The target was a bacterial isomerase.

Target sequence: MVIIVFAQTYIDVKMNKQELKKKIKDYINFFEALDVKRLLLLGRYYHRDARFKDPFHDVEGAQNIRDVFEKIYNQTSPKIRYVHYGLSEDGVTALLRWDYMFELKSARQVISGATELTFDKDGLIVSQIDYWDPSEVVYEKVPVLRSLVRMVKRKLRS

Starting minibinder sequence: SVDPATMREIVRILRPAILRELAELDRLERRGDASPDARELIEYGKRLGNNLLDMVDAMERAAQ

A model of the two together, with the target as the first chain:
Amino acid sequence: MVIIVFAQTYIDVKMNKQELKKKIKDYINFFEALDVKRLLLLGRYYHRDARFKDPFHDVEGAQNIRDVFEKIYNQTSPKIRYVHYGLSEDGVTALLRWDYMFELKSARQVISGATELTFDKDGLIVSQIDYWDPSEVVYEKVPVLRSLVRMVKRKLRS
Amino acid sequence: SVDPATMREIVRILRPAILRELAELDRLERRGDASPDARELIEYGKRLGNNLLDMVDAMERAAQ
Repeated sequence: MVIIVFAQTYIDVKMNKQELKKKIKDYINFFEALDVKRLLLLGRYYHRDARFKDPFHDVEGAQNIRDVFEKIYNQTSPKIRYVHYGLSEDGVTALLRWDYMFELKSARQVISGATELTFDKDGLIVSQIDYWDPSEVVYEKVPVLRSLVRMVKRKLRS
Repeated sequence: SVDPATMREIVRILRPAILRELAELDRLERRGDASPDARELIEYGKRLGNNLLDMVDAMERAAQ
């Protein structure tokens, strides 16, 4: 009886696997369609005290998370596509592999990365960590800048 | 890729490369003979170069 009670209590503390998959698919659908106008809907996905971390940010609070995303989406207008996801055996954590696309006038950029999401029992995100390499972005863009300079030089030759 | 020492080394390589290109754009602009098309490219290149410097600065701060 005690073992059965503990097993039942443990299960009731977290979402089942099907519920977690639904939350992940809802997250994917939302973020793949996200633009500046839909940013006000971010609060539906995050716990009030959620934490967000990436290579440049480490913030706490759903409002602060929205502020970060507003800055990103106003500056770059990106598109994200989720390629794969996996569920942790802990029943509350998912890892999502994504490609992040944005365009400068003549060139498409793709950044590959991953997101770790941790959910509470109500299906709100309490932690998000985005793993991507800023040096990869800069390294790929220096040749573009160099090519632009060469193009200006050609236009200025007699 | 998240190793601070590696990140600082990458910053040491990329910052001078970006600065060289920005300096060249400044030199070409100072010639004063750019066509409208060339001026647009110069302005675009300056924005790109400055955005890349901002990212390198953020990488350096994150690696401290």

Nothing was tested at the bench, so every structure and every change in binding described here is a computed prediction.

## Design 1: E21N and L28E

With E21N and L28E, the binder was expected to be weaker than the starting design. Both positions lay on its first helix. N21 still touched target L145 and R146 and added V149, but a neutral amide could not keep the salt bridge to R146. E28 met the same target residues as the leucine had (V152, K153 and L156), placing a charge against a largely nonpolar patch. Either swap could have been costly, and neither was kept.

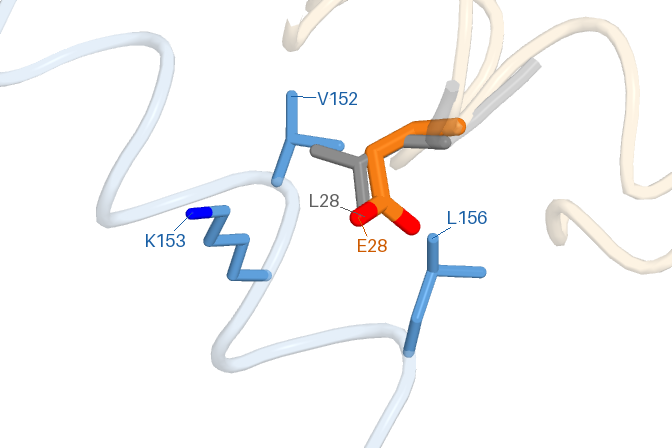
L28E beside target V152, K153 and L156, with the old binder laid onto the new pose (old side chain gray, new orange, target residues blue). Dashes in these pictures mark polar contacts in a single prediction; some don't hold up in repeat predictions, and the text doesn't count them.

## Design 2: Y44F and M59F

The calculation neither favored nor disfavored Y44F with M59F, both on the second helix. F44 rested on target L148, as the tyrosine had. F59 kept target F56 and P134, left S135, and reached I111, W132, V137 and V138. Binder I10, V56 and A58 lost contacts, however, which may have offset the ring's wider reach. The starting design remained the running best.

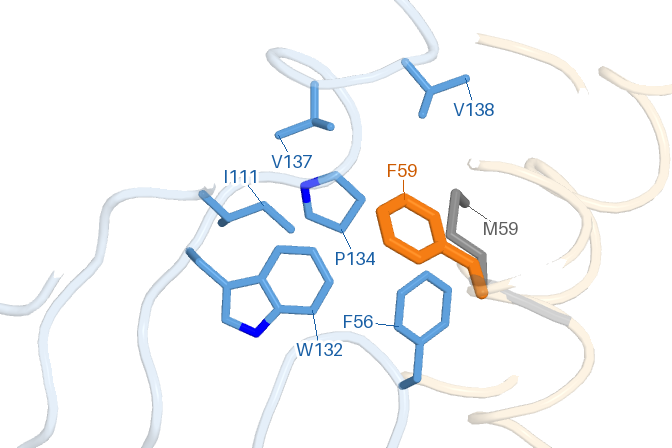
M59F among target F56, I111, W132, P134, V137 and V138, with the old binder laid onto the new pose.

## Design 3: L14E and N51M

L14E and N51M gave what was expected to be a stronger binder. On the first helix, E14 kept target V138 and traded Y139 for V142. On the second, N51 had made no lasting contact, whereas the longer, nonpolar M51 reached target T76 and I111. Binder Y44 also settled against target F102 and E103, hydrogen bonding to the F102 backbone. The broader footprint plausibly helped, though the swaps' shares could not be separated. This became the running best.

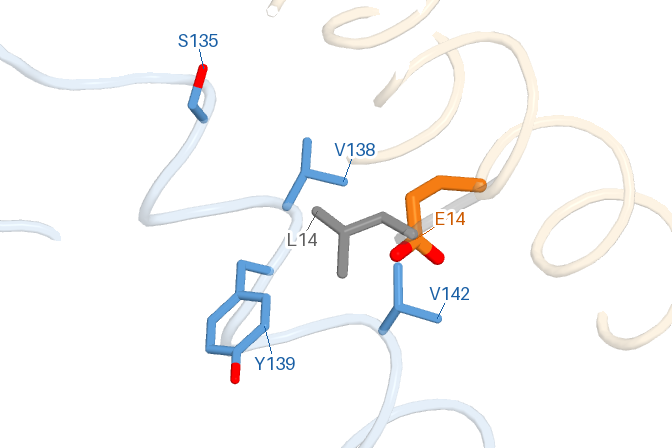
L14E near target S135, V138, Y139 and V142.

## Design 4: E14L and I18V

The calculation disfavored E14L combined with I18V. The restored leucine returned to target V138 and Y139. One turn along the helix, I18 had sat against target V142, which the shorter valine only grazed. Binder R31 and Y44 also lost their hydrogen bonds to the target backbone. Looser packing at 18 was a plausible cause, but the reversal at 14 could have contributed. Both swaps were dropped.

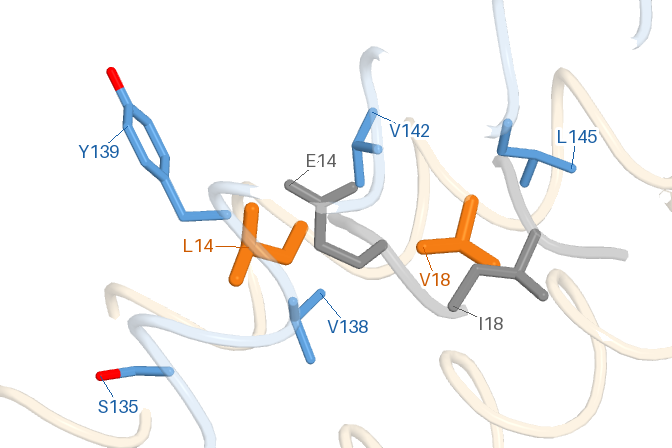
E14L and I18V with target S135, V138, Y139, V142 and L145.

## Design 5: R31L and L48F

R31L with L48F left predicted binding about where it was. R31, at the end of the first helix, had touched target L156 and hydrogen bonded to its backbone, while L31 found no steady partner. In the second helix, F48 kept target L145 but exchanged F102 for K141 and V144. Binder Y44 also lost F102, while binder R47 gained a hydrogen bond to the backbone of target Q75. Gains and losses seemed to balance, and design 3 stayed the running best.

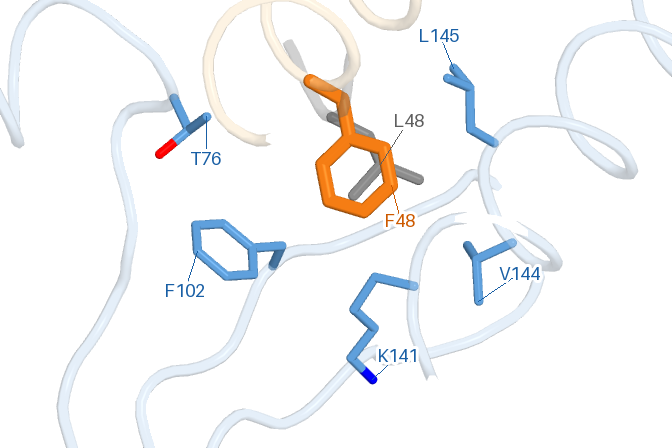
L48F with target T76, F102, K141, V144 and L145.

## Design 6: M55Q and M59I

A much weaker binder was expected from M55Q and M59I, near the end of the second helix. M55 had lain against target W132, V137 and V138, but the polar glutamine only brushed the two valines. I59 held target F56 and P134 and lost S135. An amide probably suited this hydrophobic patch poorly, and the shorter, branched residue at 59 may have added to the cost. Neither was carried forward.

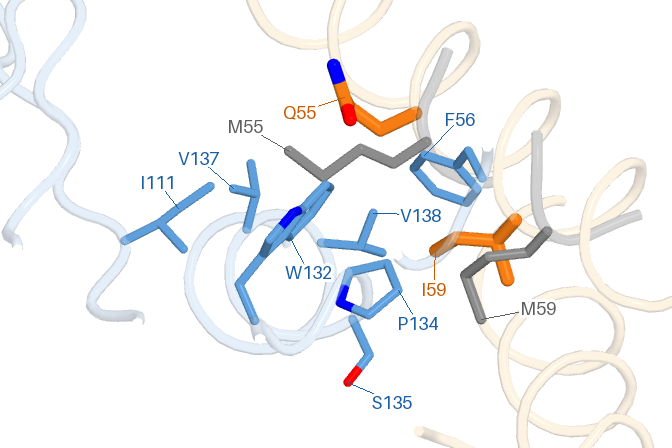
M59I and M55Q with target F56, I111, W132, P134, S135, V137 and V138.

## Design 7: R31N and L52E

The pair R31N and L52E was strongly disfavored by the calculation. The binder could not be placed reliably, so its new contacts were unknown. L52, midway along the second helix, had nestled among target V138, K141, V142 and L145, where a carboxylate would be costly to bury. Since design 5 had tolerated losing R31's hold on target L156, L52E was the likelier cause. The running best was unchanged.

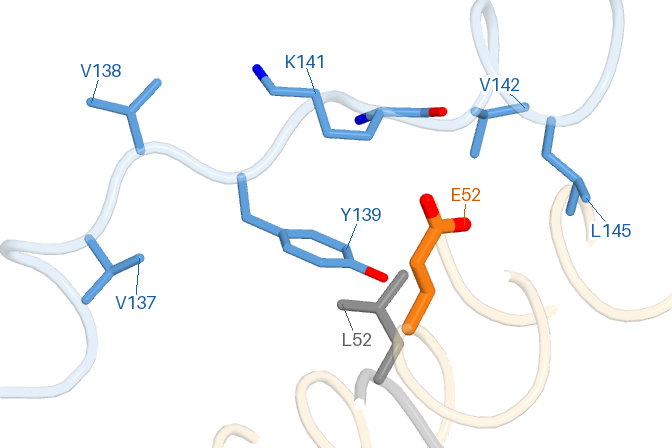
L52E with target V137, V138, Y139, K141, V142 and L145.

## Design 8: L25N and M55I

The calculation favored L25N together with M55I. L25 had rested on target V149, which N25 scarcely reached. I55 kept target W132 and V138, gave up V137, and added F56 and P134. Unlike glutamine, isoleucine kept this position nonpolar, and its branched shape may have fitted better than methionine. The contacts offered no reason for N25 to help. Both swaps entered the new running best.

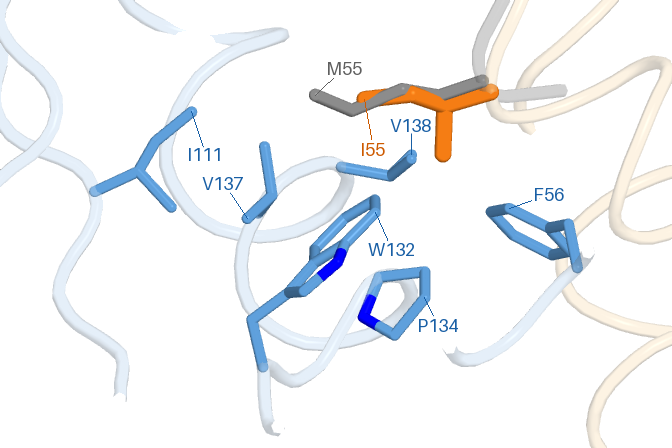
M55I among target F56, I111, W132, P134, V137 and V138.

## Design 9: E21R and L48Q

With E21R and L48Q, the design was expected to be a far weaker binder. No trustworthy pose emerged. Arginine put a positive charge where E21 had paired with target R146, and glutamine put a polar group where L48 had met target F102, V144 and L145. Charge repulsion, lost hydrophobic packing or both could have been responsible, and the pair was discarded.

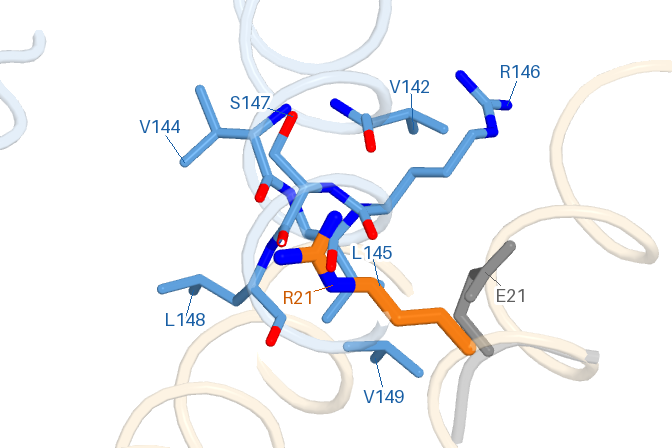
E21R, laid onto the earlier design's pose, near target V142, L145, R146 and V149.

## Design 10: E21W and R31A

E21W plus R31A was heavily disfavored by the calculation. The binder's position was too uncertain to read contacts from. Tryptophan could not form the salt bridge with target R146, and alanine could not replace R31's side-chain hydrogen bond to target L156. Position 31 had accepted leucine, whereas every design replacing E21 had fared worse, which pointed toward the lost acid. Design 8 remained the running best.

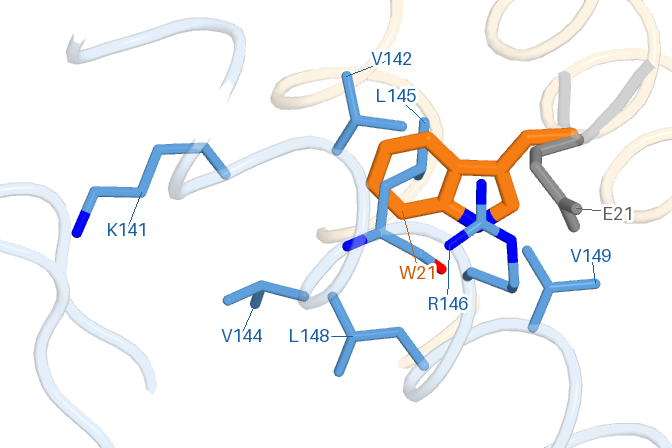
E21W, laid onto the earlier design's pose, near target V142, L145, R146 and V149.

## Design 11: Y44F and G45A

Y44F and G45A, neighbors on the second helix, were expected to make a stronger binder. F44 gave up the hydrogen bond to target F102 but kept packing against F102, E103, L104 and L148, and extended to A107, R108 and Q109. A45 rested on target L148, which glycine had hardly reached, and alanine also generally stabilizes helices. Y44F had brought no gain with other partners in design 2, so the benefit may have depended on A45 or on the intervening swaps. This became the running best.

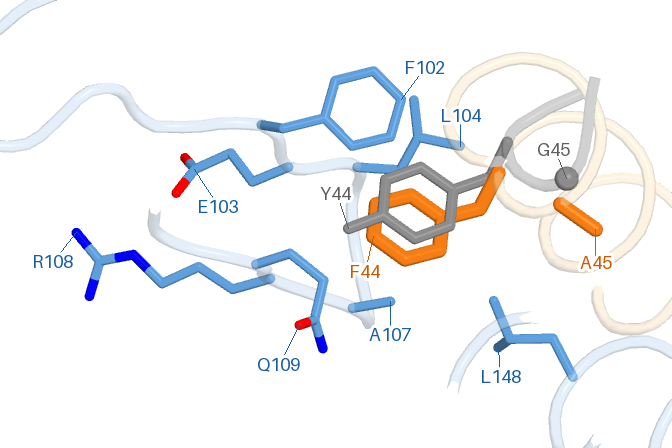
Y44F and G45A with target F102, E103, L104, A107, R108, Q109 and L148.

## Design 12: L48F and M59V

The calculation strongly disfavored L48F paired with M59V. F48 lost target F102, kept V144 and L145, and added K141 and L148, while binder F44 shed some contacts. V59 touched only target P134, leaving the F56 and S135 that methionine had covered. L48F had been tolerated in design 5, and both designs with a short, branched residue at 59 fared badly. That cast suspicion on M59V, although F48 now had different neighbors. Neither swap was kept.

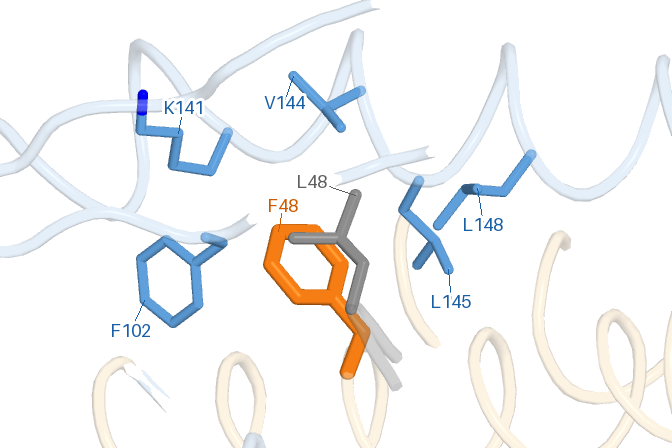
L48F with target F102, K141, V144, L145 and L148.

## Design 13: I18V and I55M

A weaker binder was expected when I18V was combined with I55M. As in design 4, V18 only skimmed target V142. M55 regained target V137 but lost F56 and P134, reversing the change seen in design 8. Both results were consistent with a preference for isoleucine, though neither swap was tested alone. The running best kept both isoleucines.

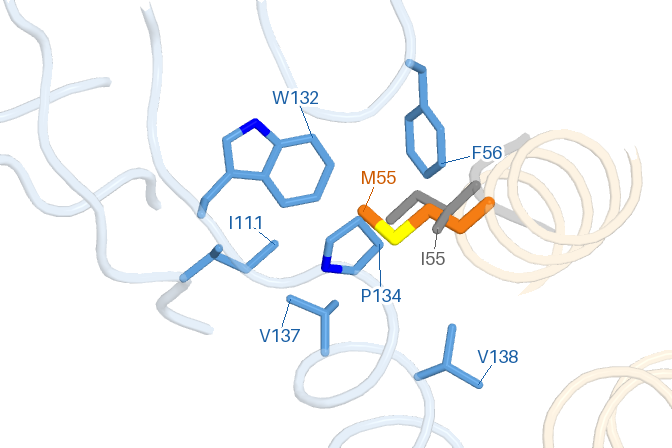
I55M among target F56, I111, W132, P134, V137 and V138.

## Design 14: E43K and L52Y

E43K with L52Y was expected to be a much weaker binder. The model found no dependable pose. E43 had touched only target L104, whereas L52 had been enclosed by target V138, K141, V142 and L145. Tyrosine was probably too large or too polar there, in line with design 7, but the charge reversal at 43 could not be excluded as a cause. Both were dropped.

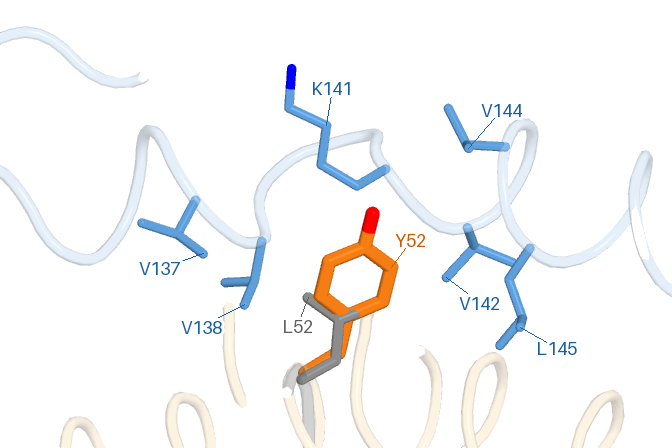
L52Y with target V137, V138, K141, V142, V144 and L145.

## Design 15: A17V and D33N

The calculation rated A17V with D33N about level with the running best. On the first helix, V17 made fuller contact with target V142 and R146 than alanine had. N33, in the loop between the helices, only grazed target L156, like the aspartate before it. The extra packing brought no evident gain, and the swaps were not adopted.

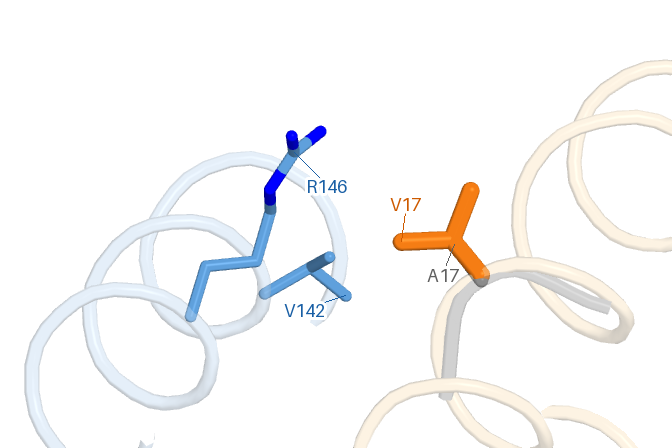
A17V beside target V142 and R146.

## Design 16: G49T and V56Y

G49T and V56Y were sharply disfavored by the calculation. No reliable complex was predicted. Both swaps enlarged residues on the second helix, where G49 had lain close to target L145 and V56 against target V138. Crowding at either site could have kept the helix from seating, and the pair was not kept.

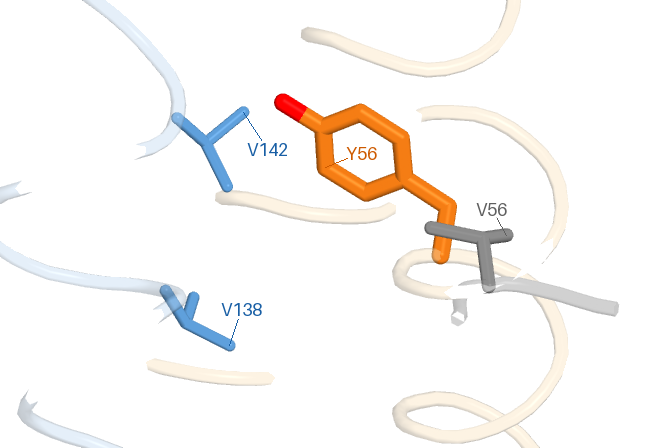
V56Y near target V138 and V142.

## What the target wants

Design 11 was the best overall, carrying L14E, L25N, Y44F, G45A, N51M and M55I. It had a confidently modelled interface and was expected to be a much stronger binder than the starting design.

Final sequence: SVDPATMREIVRIERPAILRELAENDRLERRGDASPDARELIEFAKRLGNMLLDIVDAMERAAQ

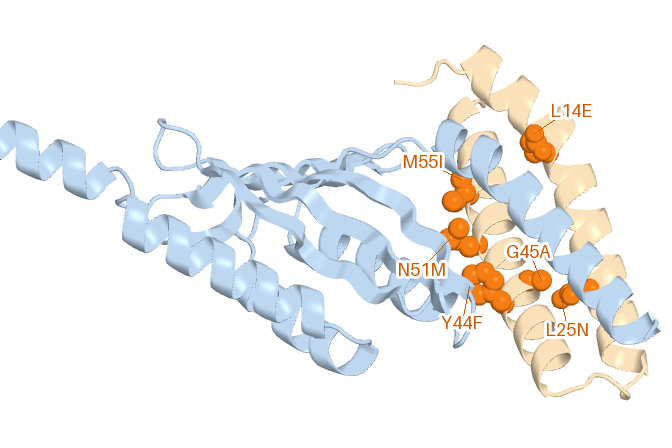
The final complex, with the target pale blue, the binder pale orange and side chains that differ from the start as orange spheres.

The predictions favored a hydrophobic face laid along the target's helical surface from P134 to L156. Binder I18, L48, L52 and V56 covered target V138, V142 and L145, while binder L28, L41 and I42 met the stretch from M151 to L156. Near target F56, the preference was for isoleucine at binder position 55 and a large nonpolar residue, methionine or phenylalanine, at 59. Binder F44 and M51 extended the interface onto the target's strands, with a small A45 against target L148. Binder E21 and E24 supplied acids opposite target R146 and K153.

Because swaps came in pairs, the cautions were inferences. The predictions argued against replacing binder E21, shortening 18 or 59, putting polar or charged groups at 28, 48, 52 or 55, and adding bulk at 49, 52 or 56. Binder positions 17, 31 and 33 appeared more forgiving.